User: The target is a DUF488 domain-containing protein from Paeniglutamicibacter.

Target sequence: MGTFRLLRAYEPADGGYRILIDRLWPRGLSKERAALDDWAKDVAPSTELRVAFSHQTEHFSEFTDHYRHELELGSAAAGASRLLEIAEQQPDVVLLYAARDIVHNHGLVLLDFLRQAQAEVAGTMGNPGTAD

Starting minibinder: NNEETPESLEYYEELKKLFLEADKRYDERVALKAKGELKESDLEELESFMQKVLKKMESVLKKVPSPLIENLEKMFKDDIESFKGYREKISN

This is the structural model for those sequences.
């Protein structure tokens, strides 16, 4: 089971399986500098959600709740499942984002979601049939 | 005033639909590129559509004060610049 970590897309590449998690291509980023292995734009917050919370940083917890719902049952669910599948085959998965705000960004929400999902699978795989 | 009115909310919903349409068309172009089917005219058509939507946002804001529409315009301008960067990256 591979691990997920965040790295800002403009930082020098430092290895791993590199996946861009922004919906739009980062401004001023060349393909060579990005050094992407994948672009998972469907895992990013929907444009509807981006619009709804575009300048409401004091409402980030509300944004977080809505984005988690998109990851569980909405527009980002298939993308999240695909990222978990990639981590089954890649030991170091690097989630790349462009935003400057390291506290209020969707990458942290996604990272926590993926790590929680891995922990649930690991618990299930470690104890099959013990609580049937 | 800095508050929305029934008129400004009506415009906001209309402009948001156009924003989402541009977003859908962008996704379609990215998918076409991945399949090797993207044409220069597809890029020209999307950029033209985005510029028309932006001009409509600007026109509405001259007539109707709206913080919601102002934020939508700001975000849409950023999306236009991101698309121009994408277009330049793949134009060779």
């Amino acid at each position: 089971m591979g691990t997920f970590r965040l790295l800002r897309a403009y930082e020098p590449a430092d290895g791993g399986y590199r996946i861009l998690i922004d919906r739009l291509w980062p401004r001023g980023l060349s393909k060579e500098r990005a050094a992407l292995d994948d672009w998972a734009k469907d895992v990013a917050p929907s444009t509807e959600l981006r619009v709804a919370f575009s300048h409401q940083t004091e409402h980030f917890s509300e944004f977080t709740d809505h984005y988690r719902h998109e990851l569980e049952l909405g527009s980002a669910a298939a993308g999240a499942s695909r990222l978990l599948e990639i981590a089954e085959q890649q030991p170091d998965v690097v989630l790349l984002y462009a935003a400057r705000d390291i506290v209020h960004n969707h990458g942290l929400v996604l990272l926590d979601f993926l790590r929680q999902a891995q922990a649930e699978v690991a618990g299930t795989m470690g104890n099959p049939g013990t609580a049937d | 005033n800095n508050e929305e009115t029934p008129e400004s909310l009506e415009y906001y919903e209309e402009l948001k639909k156009l924003f989402l349409e541009a977003d859908k068309r962008y996704d379609e172009r990215v998918a076409l590129k991945a399949k090797g089917e993207l044409k220069e005219s597809d890029l020209e058509e999307l950029e033209s559509f985005m510029q028309k939507v932006l001009k409509k946002m600007e026109s509405v804001l001259k007539k109707v004060p709206s913080p919601l529409i102002e934020n939508l315009e700001k975000m849409f301008k950023d999306d236009i610049e991101s698309f121009k960067g994408y277009r330049e990256k793949i134009s060779n």

Reply: All structures and binding changes discussed here come from computational prediction, not from lab measurement.

User: The first trial is Y26D, in the binder's helix 1, where Tyr26 rests against target Leu24. Does the variant retain less predicted affinity than the starting design?

Reply: Yes, it retains less, and no reliable pose emerges. A small, charged aspartate is probably a poor replacement for a ring covering a nonpolar patch. The starting design remains the incumbent, the best so far.

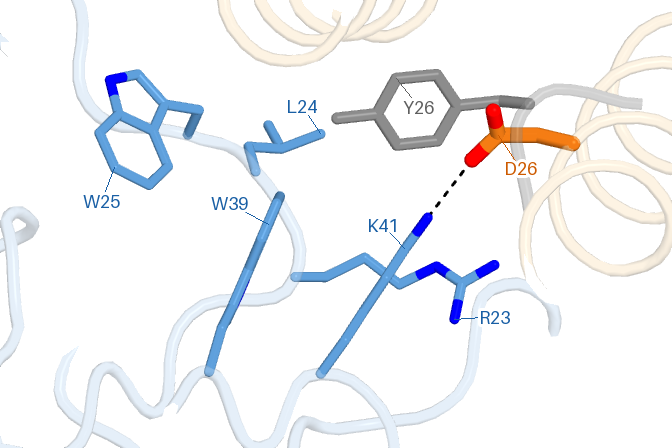
Y26D beside target Leu24, Trp39 and Lys41, with the old side chain gray, the new one orange and target residues blue. These views use one predicted model apiece and draw its polar contacts as dashes; some don't hold up in repeat predictions, and the text doesn't count them.

User: Binder Leu72, in helix 3, contacts target Val51. What is the net effect of L72M?

Reply: No net effect is predicted, so the incumbent stays. Methionine only grazes Val51, suggesting that this contact tolerates some loosening.

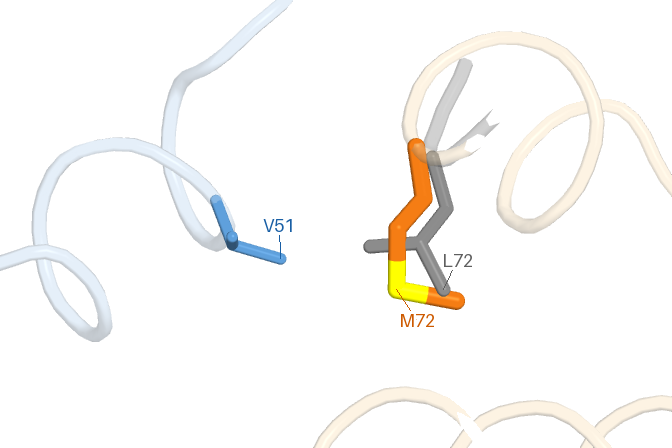
L72M beside target Val51.

User: Suppose I introduce F19M/L20A/M75I. Phe19 touches target Thr47 and Val51, Leu20 touches Thr47 and Glu48, and Met75 touches Arg50, Val51 and Ser54. What happens?

Reply: Predicted binding decreases sharply, with no trustworthy pose. Together these substitutions may thin the packing along the target's helix, but none can be blamed individually.

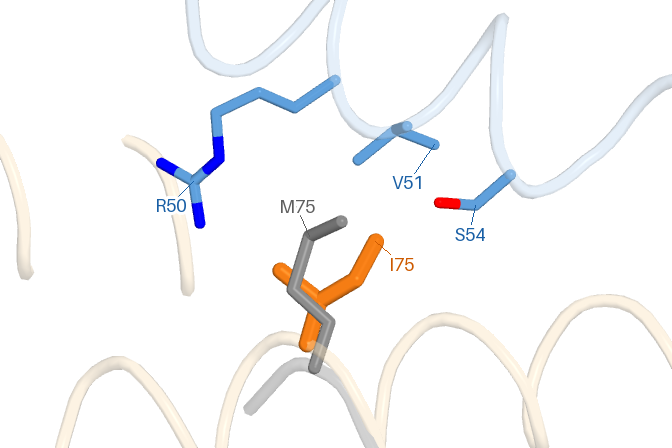
M75I near target Arg50, Val51 and Ser54.

User: Estimate whether L72I/M75F improves, impairs or maintains binding. Both original residues lean on target Val51.

Reply: It likely impairs it severely, and the model cannot place the binder with confidence. A branched isoleucine and a rigid ring may fit poorly where leucine and flexible methionine sit.

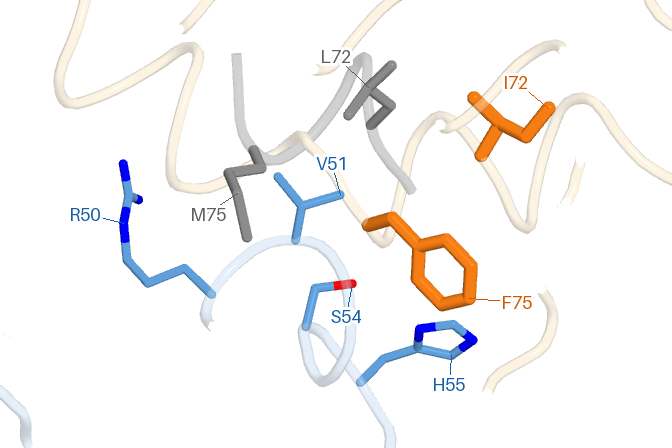
L72I/M75F laid onto the incumbent's pose, near target Arg50, Val51, Ser54 and His55.

User: In helix 3, Glu81 lies against target Arg27, and Tyr86 skims target Trp25 and Trp39. Does E81A/Y86F retain less predicted affinity?

Reply: No, it holds more and becomes the incumbent. Ala81 hardly reaches Arg27, while Phe86 settles against Trp39. Removing the hydroxyl may suit that aromatic neighbor, though the substitutions are not tested separately.

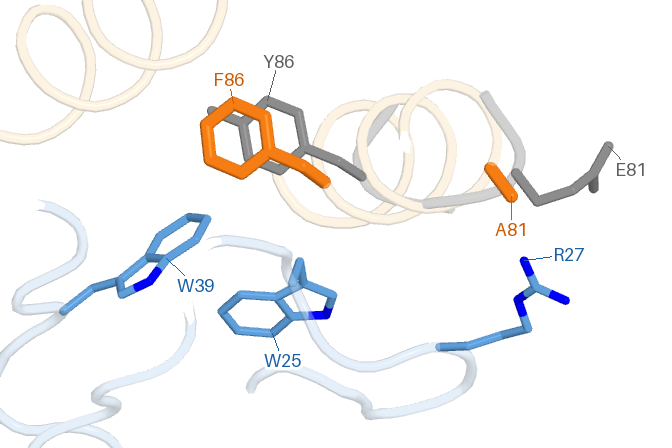
E81A/Y86F near target Trp25, Arg27 and Trp39.

User: What is the net effect of D27H/L72I/K89Y? Asp27 forms salt bridges with target Arg23 and Lys41, Leu72 meets target Val51, and Lys89 now touches target Ser30.

Reply: A large net loss in predicted binding, without a dependable pose. Ile72 also appears in the previous severe loss, which makes it a suspect, but it is never tried alone.

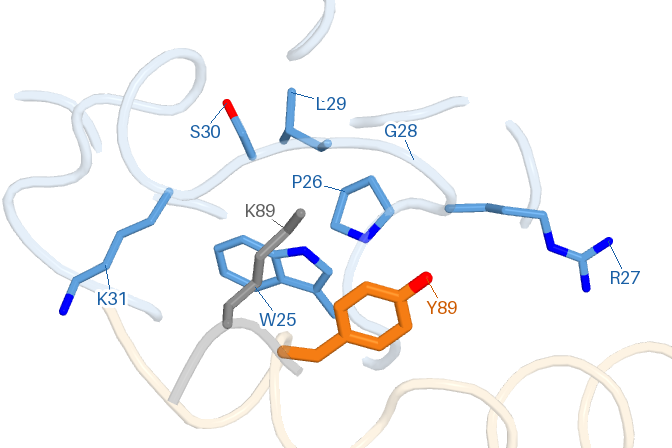
K89Y laid onto the incumbent's pose, along the target stretch from Trp25 to Lys31.

User: Suppose I introduce only K89W, replacing that lysine beside target Ser30. What happens?

Reply: Predicted binding increases greatly, giving a new incumbent. Trp89 nestles against target Trp25, Lys31 and Leu36. Its broad indole ring probably covers nonpolar surface that lysine leaves exposed.

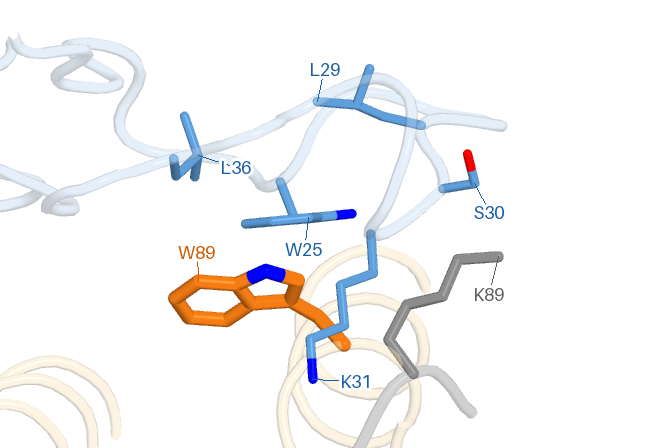
K89W among target Trp25, Lys31 and Leu36.

User: Estimate the effect of L20Y/Y26F/D79Y. Leu20 contacts target Thr47 and Glu48, Tyr26 now contacts Trp39 and Lys41, and Asp79 touches Leu24 and pairs with Arg50.

Reply: It likely improves binding, and all three are carried forward. Tyr20 additionally reaches Val51, and Phe26 keeps its partners. Tyr79 gives up the salt bridge but lies against Arg23, Leu24 and Thr47 and hydrogen-bonds to Thr47 and Arg50. That mix of packing and polar contact may drive the gain, though this trial cannot isolate it.

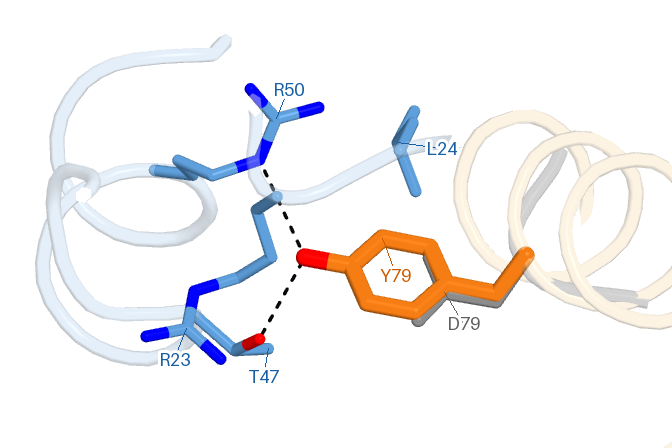
D79Y among target Arg23, Leu24, Thr47 and Arg50.

User: Binder Asp23 and Asp27 pair with target Arg23 and Lys41, and Met75 lies across target Arg50, Val51 and Ser54. Does D23P/D27R/M75F retain less predicted affinity?

Reply: Yes, far less, and no credible pose is found. Each change is a plausible cause: proline disrupts helices, arginine would face positive charges, and phenylalanine may crowd the target.

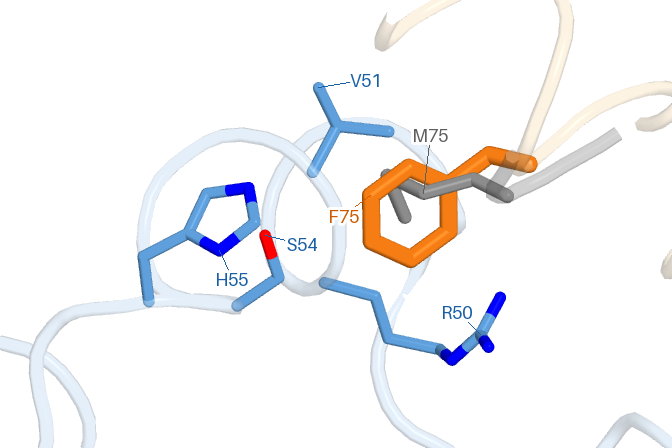
M75F near target Arg50, Val51, Ser54 and His55.

User: What is the net effect of Y20E/N71D/G85K? Tyr20 covers target Thr47, Glu48 and Val51, Asn71 hydrogen-bonds to Ser54 and touches His55, and Gly85 brushes Trp25.

Reply: No net effect is predicted, and the incumbent stands. Glu20 sits near the like-charged Glu48, while Asp71 hydrogen-bonds to His55 and Lys85 lies against Trp25. Gains and losses may cancel.

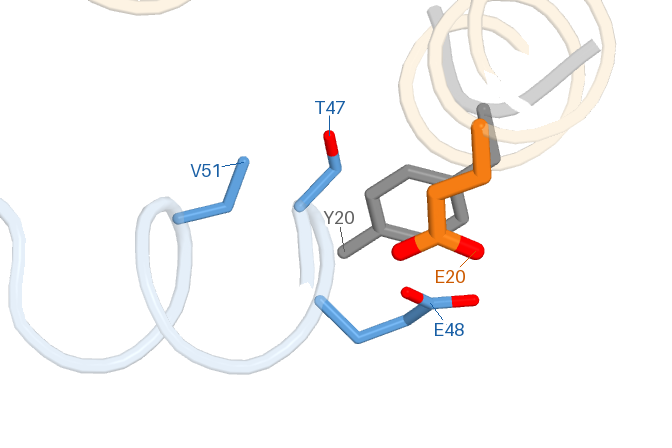
Y20E near target Thr47, Glu48 and Val51.

User: Suppose I introduce A34N/K39E/A81E. Ala34, in helix 1, and Lys39, in a binder loop, have no lasting target contact, and Ala81 grazes target Arg27. What happens?

Reply: Predicted binding increases, and this becomes the incumbent. Asn34 hydrogen-bonds to target Asp38 and the backbone of target Trp39, while neither glutamate makes steady contact. The asparagine is the likeliest contributor, although charge effects could matter. Restoring Glu81 also hints that the earlier gain owed more to Phe86.

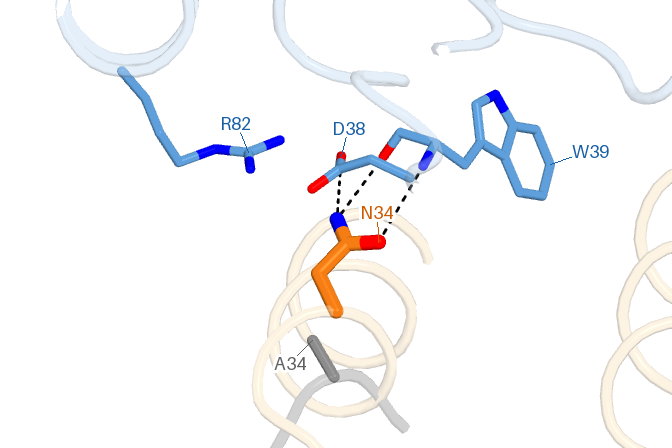
A34N near target Asp38, Trp39 and Arg82.

User: Estimate the effect of Y79F. Tyr79 contacts target Arg23 and Leu24 and hydrogen-bonds to Thr47 and Arg50.

Reply: It likely impairs binding. Phe79 keeps only a faint touch on Leu24, and binder Asn34 loses its hydrogen bonds too. Since only the hydroxyl is removed, that group probably anchors the ring.

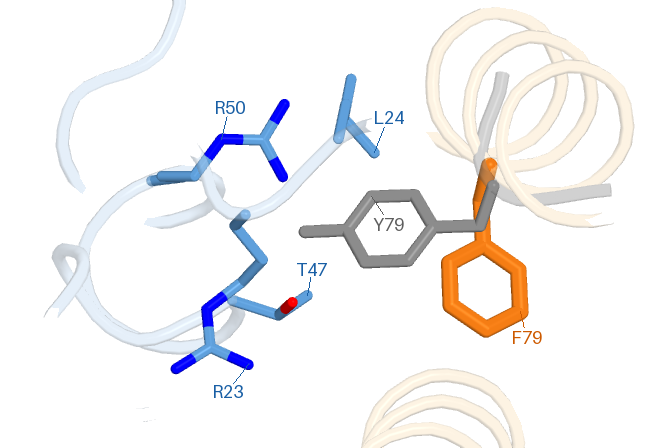
Y79F near target Arg23, Leu24, Thr47 and Arg50.

User: Does D27S, replacing the aspartate paired with target Arg23 and Lys41, retain less predicted affinity?

Reply: No, it retains about the same, and the incumbent keeps Asp27. Serine hydrogen-bonds to Lys41. The charge here seems dispensable, perhaps because binder Asp23 engages the same basic residues.

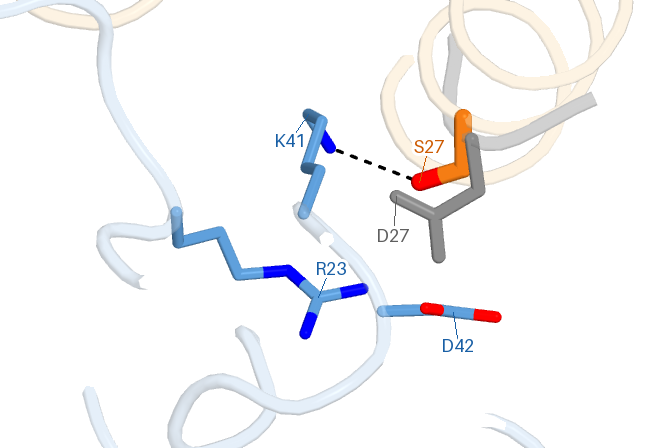
D27S near target Arg23, Lys41 and Asp42.

User: What is the net effect of K16I/F26Y/G85S? Lys16 skims target Val51, Phe26 rests on Trp39 and Lys41, and Gly85 skims Trp25.

Reply: A large net loss in predicted binding. Ile16 and Tyr26 keep the same partners, and Ser85 brushes the target loop from Trp25 to Gly28. Binder Asn34 loses its hydrogen bonds and Tyr79 slips off target Arg23, but the contacts do not reveal which substitution is responsible.

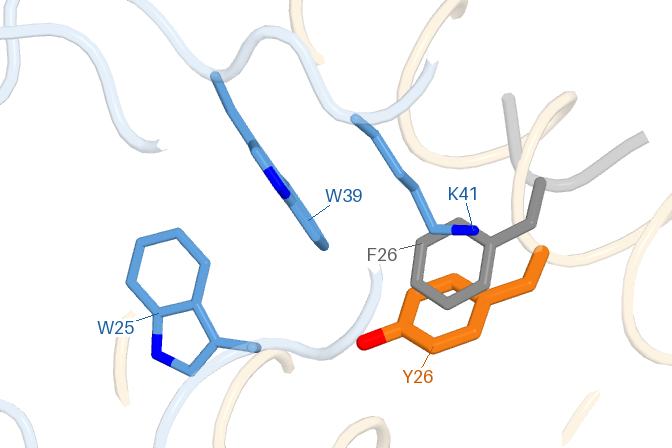
F26Y near target Trp25, Trp39 and Lys41.

User: Suppose I introduce Y20L/W89A. Tyr20 touches target Thr47 and Glu48, and Trp89 touches Trp25, Lys31, Leu36 and Trp39. What happens?

Reply: Predicted binding decreases sharply. Leu20 keeps its partners, but Ala89 no longer reaches Leu36 or Trp39, and binder Tyr79 loses its hydrogen bonds to target Thr47 and Arg50. Given the gain from K89W alone, the missing indole is the likelier cause.

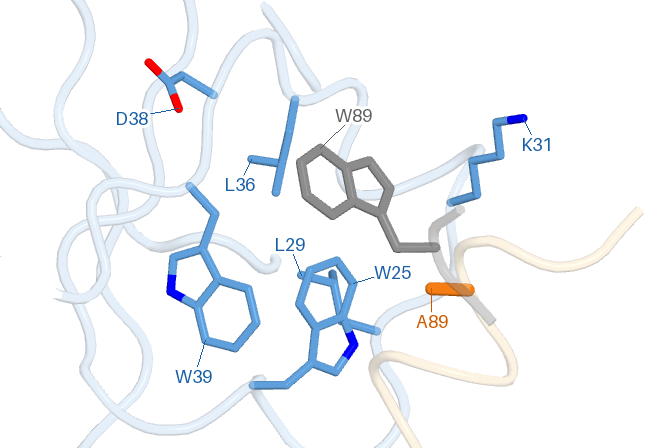
W89A near target Trp25, Lys31, Leu36 and Trp39.

User: Estimate the effect of D23Q. Binder Asp23 forms salt bridges with target Arg23 and Lys41 and a hydrogen bond with Thr47.

Reply: It likely impairs binding severely. Gln23 merely rests against Arg23, and helix 3 loses contacts with target Val51, Ser54 and His55. A short, negatively charged side chain seems to hold this region in register, so the charge appears to matter much more here than at position 27.

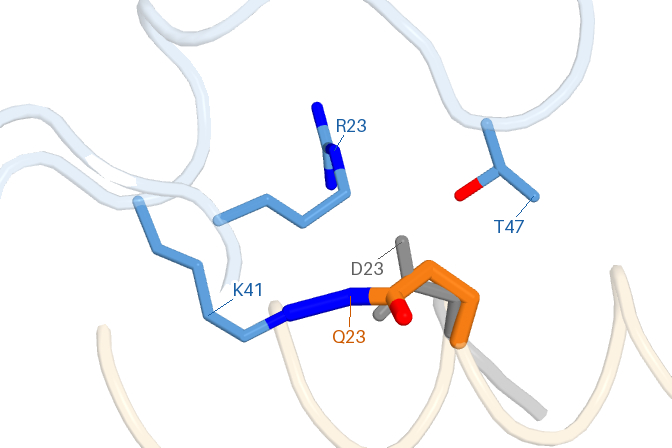
D23Q near target Arg23, Lys41 and Thr47.

User: Phe26 lies on target Trp39 and Lys41. Does F26I retain less predicted affinity?

Reply: No, it retains about the same, leaving the incumbent in place. Ile26 keeps Lys41 but loses Trp39. Considering the earlier loss with aspartate, nonpolar bulk may matter more here than a ring.

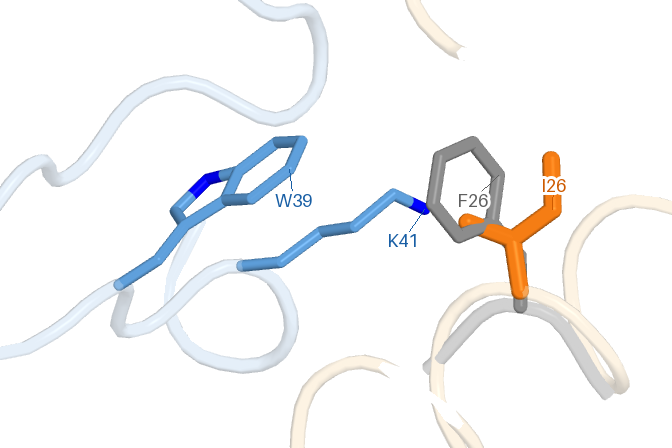
F26I beside target Trp39 and Lys41.

User: What is the net effect of D27E/M75I/W89L? Asp27 pairs with target Arg23 and Lys41, Met75 contacts Arg50, Val51 and Ser54, and Trp89 contacts Trp25, Lys31, Leu36 and Trp39.

Reply: A large net loss in predicted binding. Glu27 preserves the salt bridges, but Ile75 misses Arg50, and Leu89 misses Leu36 and Trp39 despite a backbone hydrogen bond to Lys31. The reduced reach at 75 and 89 probably explains it, in unknown shares.

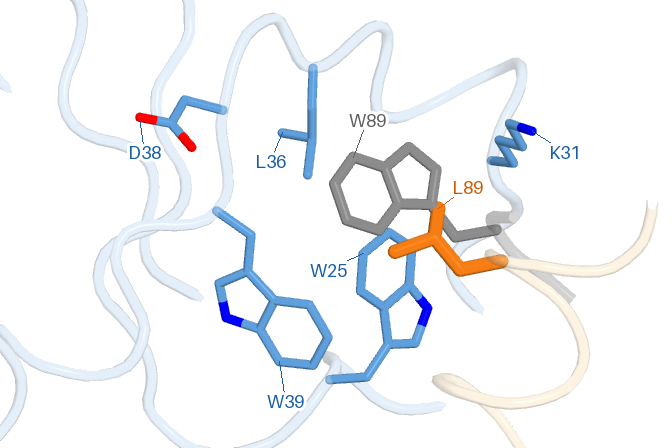
W89L near target Trp25, Lys31, Leu36 and Trp39.

User: Which design is best overall?

Reply: The incumbent established by A34N/K39E/A81E. It differs from the start by L20Y/Y26F/A34N/K39E/D79Y/Y86F/K89W and is predicted to bind far better, with a confidently modelled interface.

Final sequence: NNEETPESLEYYEELKKLFYEADKRFDERVALKNKGELEESDLEELESFMQKVLKKMESVLKKVPSPLIENLEKMFKDYIESFKGFREWISN

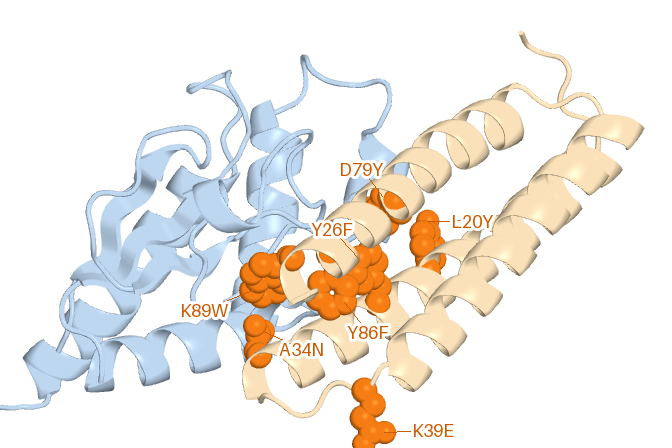
The final complex, with the target pale blue, the binder pale orange and side chains that differ from the start as orange spheres.

User: What does this target want from a binder?

Reply: The predictions favor three anchors, each supported by a single substitution. Tryptophan at 89 covers target Trp25, Lys31, Leu36 and Trp39. Aspartate at 23 engages target Arg23, Lys41 and Thr47. Tyrosine at 79 offers its hydroxyl to target Thr47 and Arg50.

Around them, the predictions favor nonpolar bulk at 26 and, less certainly, Phe86 against target Trp39 and Asn34 beside target Asp38. Met75 is worth keeping, since every variant replacing it fares far worse, although all carry other changes. Position 27 tolerates serine, and 72 tolerates methionine.

The predictions argue against shrinking Trp89, neutralizing Asp23, removing the Tyr79 hydroxyl or placing aspartate at 26, and more tentatively against isoleucine at 72 and isoleucine or phenylalanine at 75.